# Mutating a minibinder against phage tail tube protein

The target is phage tail tube protein.

Target sequence: MSGKITGVATIRVDGQEFPTERGATLNPGGVNRATKMAGRRVFFNEEPVAPTLQATVLHTEDLDIIELGKISNATVLFECDNGQDYMLTGAFVTETAELNSGEGQIRFNMAARTCERI

Starting binder: SLVNPDGWTEAELRELIRVARRVVRSTRRRFLDAREEFEAFLANGSDDEELRAQLEKFMEQWRDIFEASQEDLRNVKQQLRDLLAAIAAAQ

Predicted complex (target, then binder):
């Protein structure tokens, strides 16, 4: 939840551009940090937190919703309109993509192994 | 379809490689730090089994992330080599 990024963004998955709607969201992940005393020493307990993104994209004739749902181990660029761009590696779709035929939109969620600012 | 992308340009691949190297460096550091904490805990002699298990688990998770980052770097480098070869073959 910390570091959540919301706004207008362009998402590129393995080079293919997805025109997004408002509400594209990136949580860059990172670490959950805690400390604990054991004896007289403080130990740092750092859990990796996977990056996640959520997007709603236009359902163009070039976009196959079934193939979208099969994405695994992808490289993703999340390009913010303020010029801040992020690279996600090892990305995969985490939930079945939903087609809203009335709005011509596909909503999907991804998780990744790493997220790094470009 | 999605699985038939236009692909990354040469400039994009070079940028992705630069960032992937940074990811390898940062994930290596986190793995090594996590390993050091776990080893220090073992040497500490504490009987806190919950903390022991957490430190070991997080060290293993960072190791896996670091190793995956190395593979990711190799993959984007290979994509650049393949792209350059394709450009040369088309000339």
């Amino acid at each position: 939840m910390s570091g959540k990024i919301t706004g207008v963004a362009t998402i590129r998955v393995d080079g293919q551009e997805f025109p997004t709607e408002r509400g594209a969201t990136l949580n860059p992940g990172g670490v959950n940090r805690a400390t604990k005393m054991a004896g007289r020493r403080v130990f740092f307990n750092e859990e990796p937190v996977a990056p996640t993104l959520q997007a709603t994209v236009l359902h163009t004739e070039d976009l196959d919703i079934i193939e979208l749902g099969k994405i695994s181990n992808a490289t993703v660029l999340f390009e913010c309109d303020n010029g801040q761009d992020y690279m996600l590696t090892g990305a995969f779709v985490t939930e079945t993509a939903e087609l809203n035929s009335g709005e011509g939109q596909i909503r999907f969620n991804m998780a990744a192994r790493t997220c790094e600012r470009i | 379809s999605l699985v038939n992308p236009d692909g990354w340009t040469e400039a994009e691949l070079r940028e992705l490689i630069r960032v992937a190297r940074r990811v390898v460096r940062s994930t290596r550091r986190r793995f090594l730090d996590a390993r050091e904490e776990f080893e220090a805990f073992l040497a500490n002699g504490s009987d806190d089994e919950e903390l022991r298990a957490q430190l070991e688990k997080f060290m293993e998770q960072w190791r896996d992330i670091f190793e995956a980052s190395q593979e990711d770097l190799r993959n984007v480098k290979q994509q650049l080599r393949d792209l350059l070869a394709a450009i040369a073959a088309a000339q």

Every structure and binding outcome described here is a computational prediction, not a measurement.

## L2N/N44W

The L2N/N44W mutant is predicted to bind better than the starting design. Binder Asn44, on helix 1, touches only target Phe43. The larger tryptophan also reaches target Arg40 and Arg41 and hydrogen-bonds to the backbone of target Ala38. This plausibly outweighs the loss of binder Leu2's contact with target Ile71, although neither mutation is tested alone. Both carry forward into the incumbent, the best design so far.

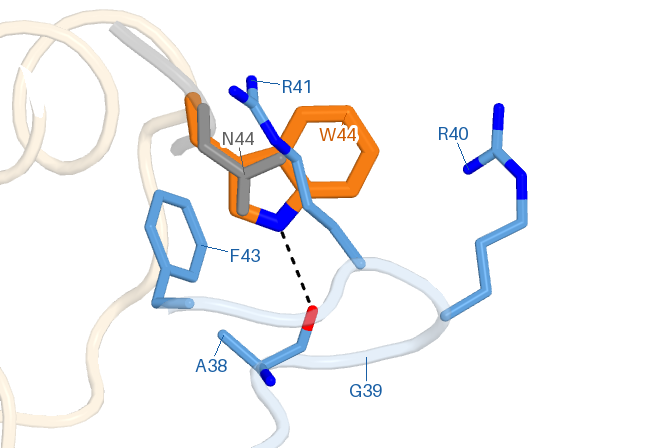
N44W beside target Ala38, Arg40, Arg41 and Phe43, with the old side chain gray, the new one orange and target residues blue. Here and below, any dashes link polar atoms that lie close in one sampled model; the discussion ignores those that don't recur across predictions.

## E12W/E37S

Next to the incumbent, E12W/E37S is expected to bind about equally well and is not kept. On helix 1, binder Trp12 trades a salt bridge with target Arg12 for packing against target Leu77. Binder Ser37 gives up the glutamate's packing against target Phe43 and Phe44 but preserves the hydrogen bond to the latter's backbone, which may matter more.

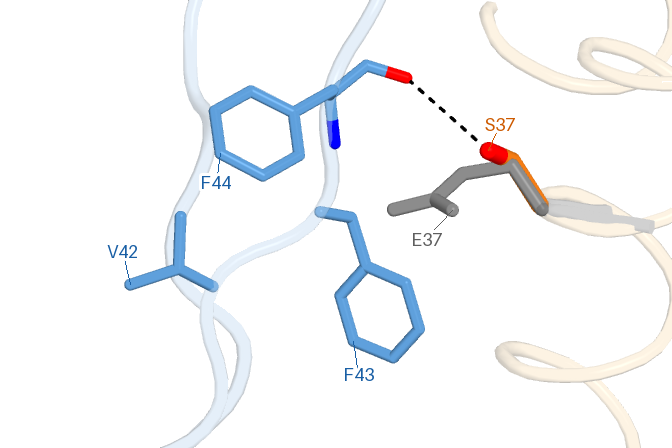
E37S beside target Val42, Phe43 and Phe44.

## V23H/F41W

Introducing V23H/F41W sharply decreases predicted affinity. Both helix 1 positions keep their partners: binder His23 meets target Thr114 and Glu116, adding a hydrogen bond to the latter, and binder Trp41 meets target Phe43. Binder Glu37 loses its contact with that ring while binder Leu55 gains one. The larger side chains may crowd the interface, but the contacts do not explain so large a loss.

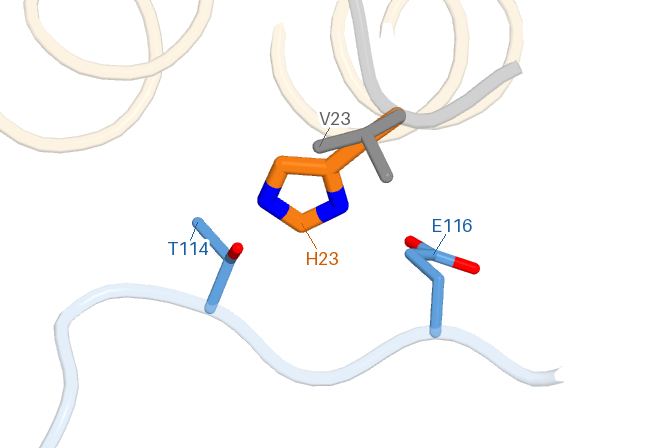
V23H beside target Thr114 and Glu116.

## W8L/D48L

The prediction for W8L/D48L is much weaker binding. Binder Trp8, in the N-terminal loop, spreads its ring across target Arg12, Asp14, Gly15, Thr75 and Leu77, a patch that leucine only grazes. The binder also loses contacts with target Gln16, Glu116 and Ile118, suggesting that the tryptophan anchors this region. Binder Leu48, between the helices, reaches target Ala38 without making up the difference.

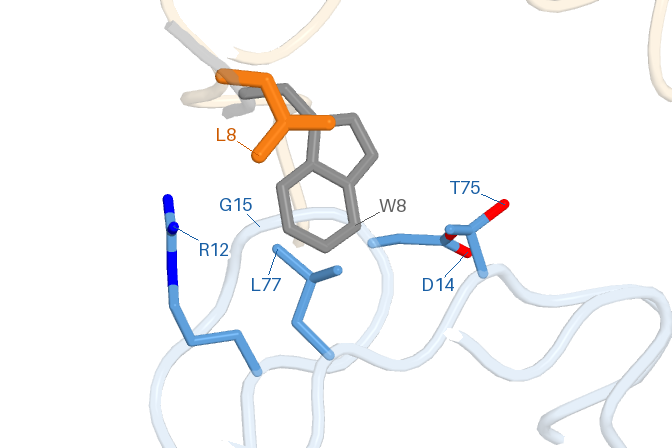
W8L beside target Arg12, Asp14, Gly15, Thr75 and Leu77.

## A20L/E37D

Compared with the incumbent, A20L/E37D is predicted to bind worse. Binder Leu20, on helix 1, gains packing against target Met87. However, binder Asp37, one methylene shorter than glutamate, loses the hydrogen bond to the backbone of target Phe44. Since the still shorter serine makes that bond, geometry or charge may matter more than reach. Contacts with target Gln16, Val31 and Thr89 also suffer.

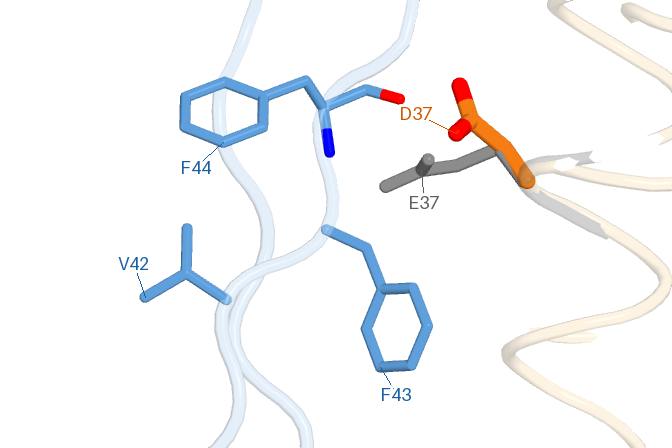
E37D beside target Val42, Phe43 and Phe44.

## D6S/W44E

Introducing D6S/W44E lowers the computed affinity. Binder Glu44 retains only target Phe43 among the tryptophan's partners, suggesting that a broad ring suits this site better than a negative charge, despite the nearby arginines. In the binder's loop, Ser6 lacks the backbone hydrogen bond that Asp6 makes with target Gln16, so either mutation could contribute.

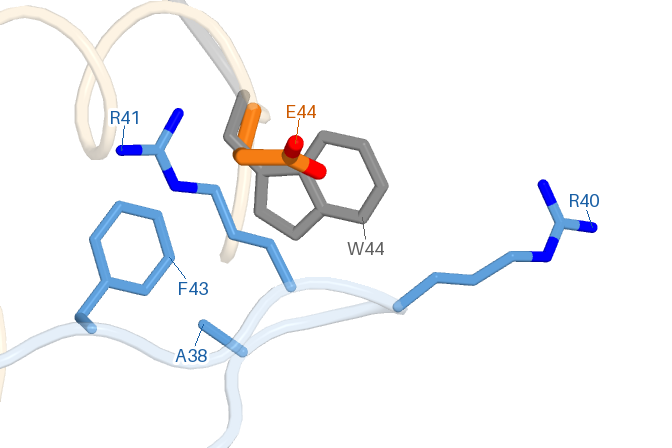
W44E beside target Ala38, Arg40, Arg41 and Phe43.

## W8D/R22K

For W8D/R22K, modelled binding is far weaker. The small, charged binder Asp8 finds no lasting contact, and neighboring interactions with target Arg12, Gln16 and Ile118 disappear. Binder Lys22, on helix 1, keeps the arginine's salt bridge to target Glu116 but loses its packing there and its hydrogen bond to the backbone of target Arg117. Removing the tryptophan is again the likelier cause.

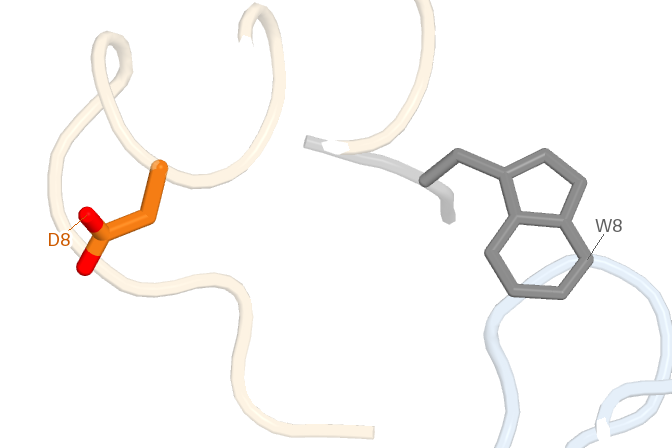
W8D, with the old binder overlaid on the new pose and no target residue near enough to draw.

## W8H/R30I

Against the incumbent, W8H/R30I is expected to bind far worse. The binder cannot be placed reliably, so its new contacts are unknown. Histidine offers a smaller, more polar ring than binder Trp8, and isoleucine cannot reproduce the salt bridge from binder Arg30, on helix 1, to target Glu46. Both losses may count.

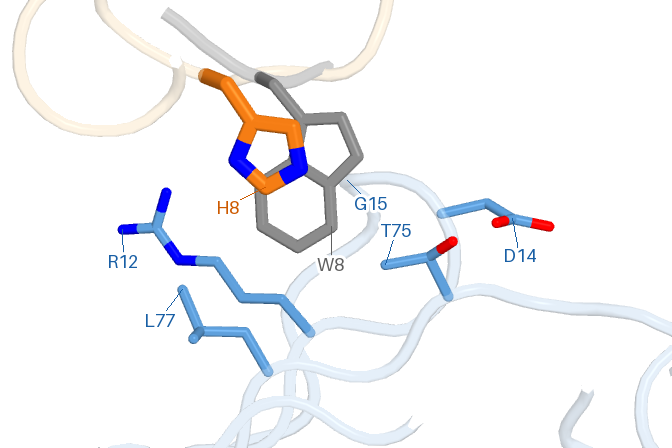
W8H with target Arg12, Asp14, Gly15, Thr75 and Leu77.

## D6Q/E15Q

Introducing D6Q/E15Q leaves predicted affinity essentially unchanged, and the incumbent stays. Binder Gln15, on helix 1, rests against target Ile118 as the glutamate does. Binder Gln6 loses the backbone hydrogen bond to target Gln16 at no apparent cost, which points to W44E as the more damaging half of D6S/W44E.

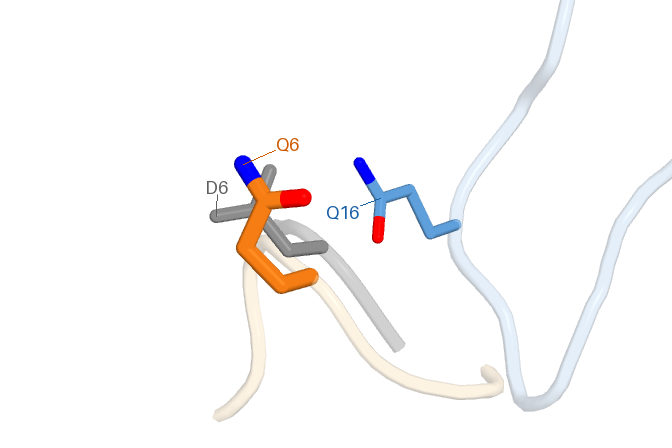
D6Q beside target Gln16.

## E15K/A68T

The E15K/A68T mutant is predicted to bind worse. Binder residue 15 still touches target Ile118, and binder residue 68, on helix 2, still touches target Arg113, so the contacts offer no explanation. The charge reversal could be responsible, as could threonine's β-branched side chain, which suits a helix less well than alanine's methyl group.

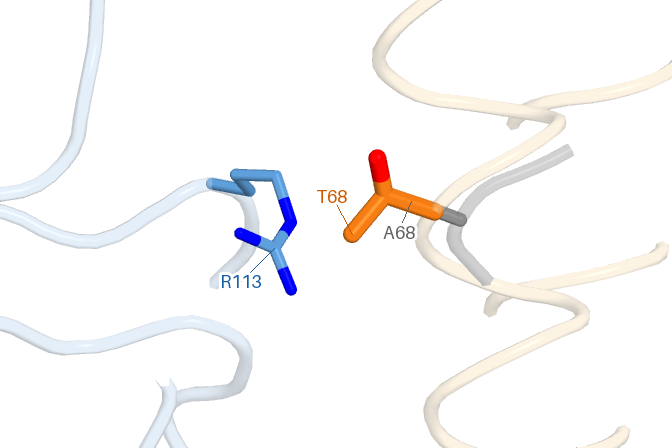
A68T beside target Arg113.

## R18E/E37L

Next to the incumbent, R18E/E37L has weaker computed binding. Binder Leu37 lies against target Phe43, but its nonpolar side chain cannot hydrogen-bond to the backbone of target Phe44, echoing the loss in E37D. On the same helix, binder Glu18 gives up the arginine's glancing contact with target Ile118, and binder Arg22 stops packing against target Glu116.

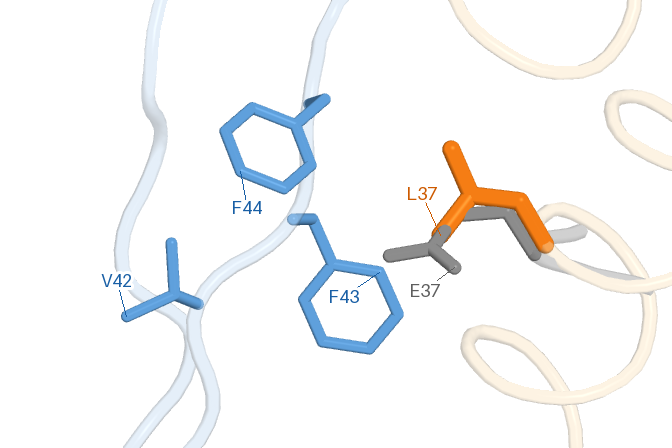
E37L beside target Val42, Phe43 and Phe44.

## F58S/V76F

Introducing F58S/V76F into helix 2 increases predicted affinity, and this mutant becomes the incumbent. Binder Val76 has no stable partner on the target, whereas phenylalanine reaches target Thr75 and Met87, probably burying more nonpolar surface. Binder Ser58 exchanges aromatic packing along target Asn45 to Pro48 for a hydrogen bond to that asparagine, which loses its bond with binder Gln54. Binder Leu55 also gains contact with target Phe43. Neither mutation can be credited separately.

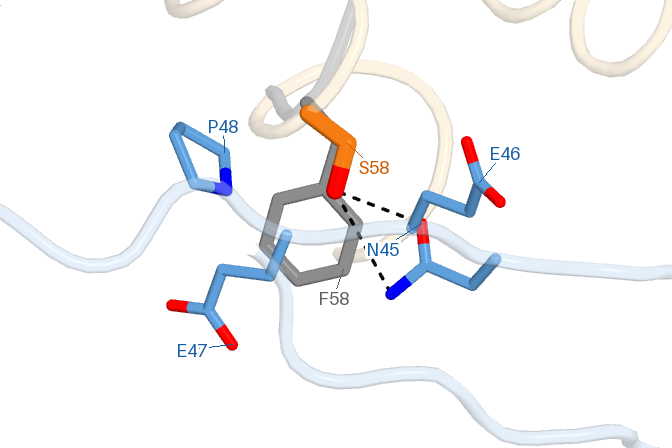
F58S beside target Asn45, Glu46, Glu47 and Pro48.

## E15R/F41A

The prediction for E15R/F41A is binding similar to the new incumbent's, so it is not kept. Binder Arg15 still meets target Ile118, and even the small binder Ala41 touches target Phe43. A new salt bridge from binder Lys57 to target Glu47 may offset reduced packing by binder Glu37. Tolerance of arginine here casts suspicion on the threonine in E15K/A68T.

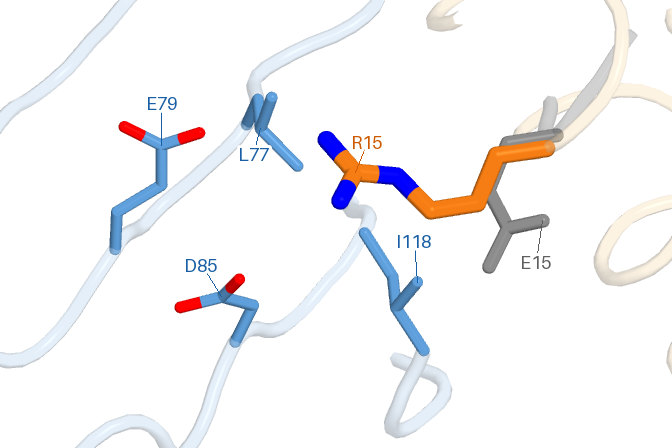
E15R with target Leu77, Glu79, Asp85 and Ile118.

## R22Y/Q54S

Compared with the incumbent, R22Y/Q54S is expected to bind about as well and is set aside. Binder Tyr22 lies against target Glu116 without the arginine's salt bridge or its hydrogen bond to target Arg117. Binder Ser54, on helix 2, turns a marginal contact with target Asn45 into a hydrogen bond, possibly compensating.

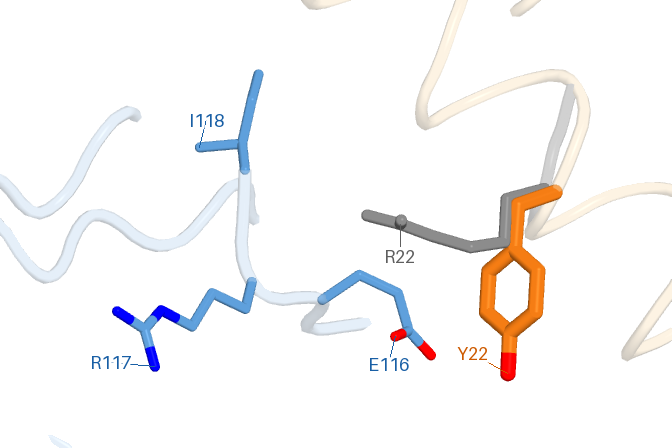
R22Y beside target Glu116, Arg117 and Ile118.

## W8R/W62K

Introducing W8R/W62K greatly reduces modelled affinity, and no dependable bound arrangement emerges. In the incumbent, binder Trp62 on helix 2 contacts target Val31 and Pro48 and hydrogen-bonds to the backbone of target Glu46. Flexible, charged side chains presumably substitute poorly for this ring and that of binder Trp8, although the effects cannot be separated.

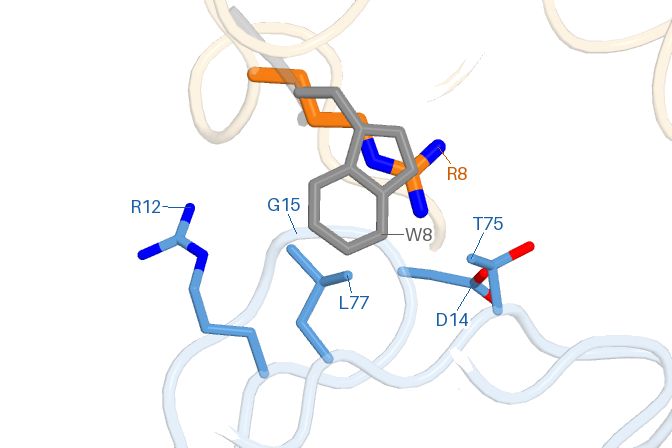
W8R with target Arg12, Asp14, Gly15, Thr75 and Leu77.

## W44Y/K57N

For W44Y/K57N, predicted binding is about the same, and the incumbent stands. Binder Tyr44 preserves the tryptophan's interactions with target Ala38, Arg41 and Phe43 and adds a hydrogen bond to the backbone of target Arg40. Either ring, with its hydrogen-bond donor, appears to serve. Binder Asn57, on helix 2, gives up only the lysine's faint contact with target Glu47.

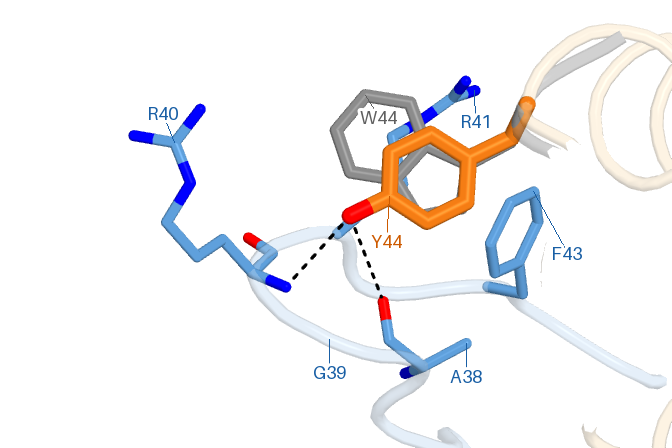
W44Y beside target Ala38, Arg40, Arg41 and Phe43.

## E12A/S58N

Next to the incumbent, E12A/S58N is expected to bind similarly and is not adopted. Binder Ala12 loses the salt bridge to target Arg12, which again looks dispensable. Binder Asn58 keeps the hydrogen bond to target Asn45 and adds one to the backbone of target Glu46, while binder Leu51 and Leu55 lose some packing.

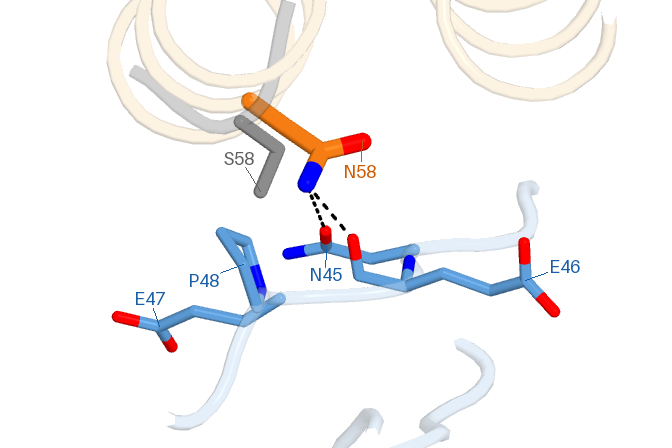
S58N beside target Asn45, Glu46, Glu47 and Pro48.

## L2N/N44W/F58S/V76F

The best design overall carries L2N/N44W/F58S/V76F. It has a confidently modelled interface and is predicted to bind far better than the starting binder.

Final binder: SNVNPDGWTEAELRELIRVARRVVRSTRRRFLDAREEFEAFLAWGSDDEELRAQLEKSMEQWRDIFEASQEDLRNFKQQLRDLLAAIAAAQ

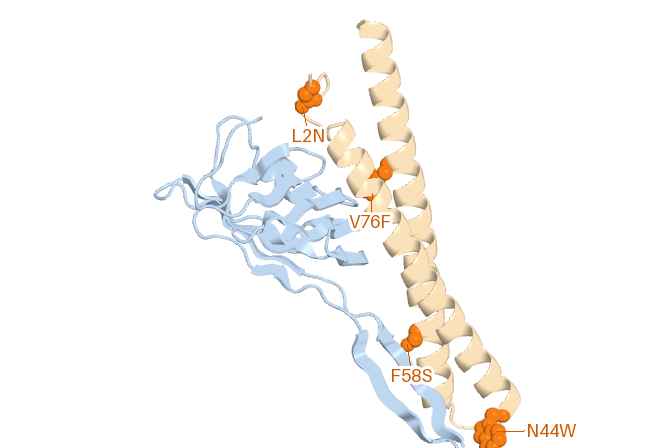
The final complex, with the target pale blue, the binder pale orange and side chains that differ from the start as orange spheres.

## What the target wants from a binder

Because the mutations come in pairs, preferences at single positions are inferences. The predictions favor well-placed aromatic rings on the binder: tryptophan at position 8 over the target's Arg12 and Leu77 patch, tryptophan or tyrosine at 44 beside target Ala38 and Phe43, and probably phenylalanine at 76 against target Thr75 and Met87. Binder Trp62 and Arg30, both engaging target Val31 and Glu46, are prudent to keep, though each is replaced only together with Trp8.

The predictions also favor hydrogen bonds to the target's strand, from binder glutamate or serine at 37 to the backbone of target Phe44, and from binder serine or asparagine at 58 to target Asn45. Binder positions 12 and 15 appear comparatively tolerant.

The clearest change to avoid is replacing binder Trp8. The predictions also disfavor binders carrying aspartate or leucine at 37, glutamate at 44, the bulkier V23H/F41W pair and, more tentatively, threonine at 68.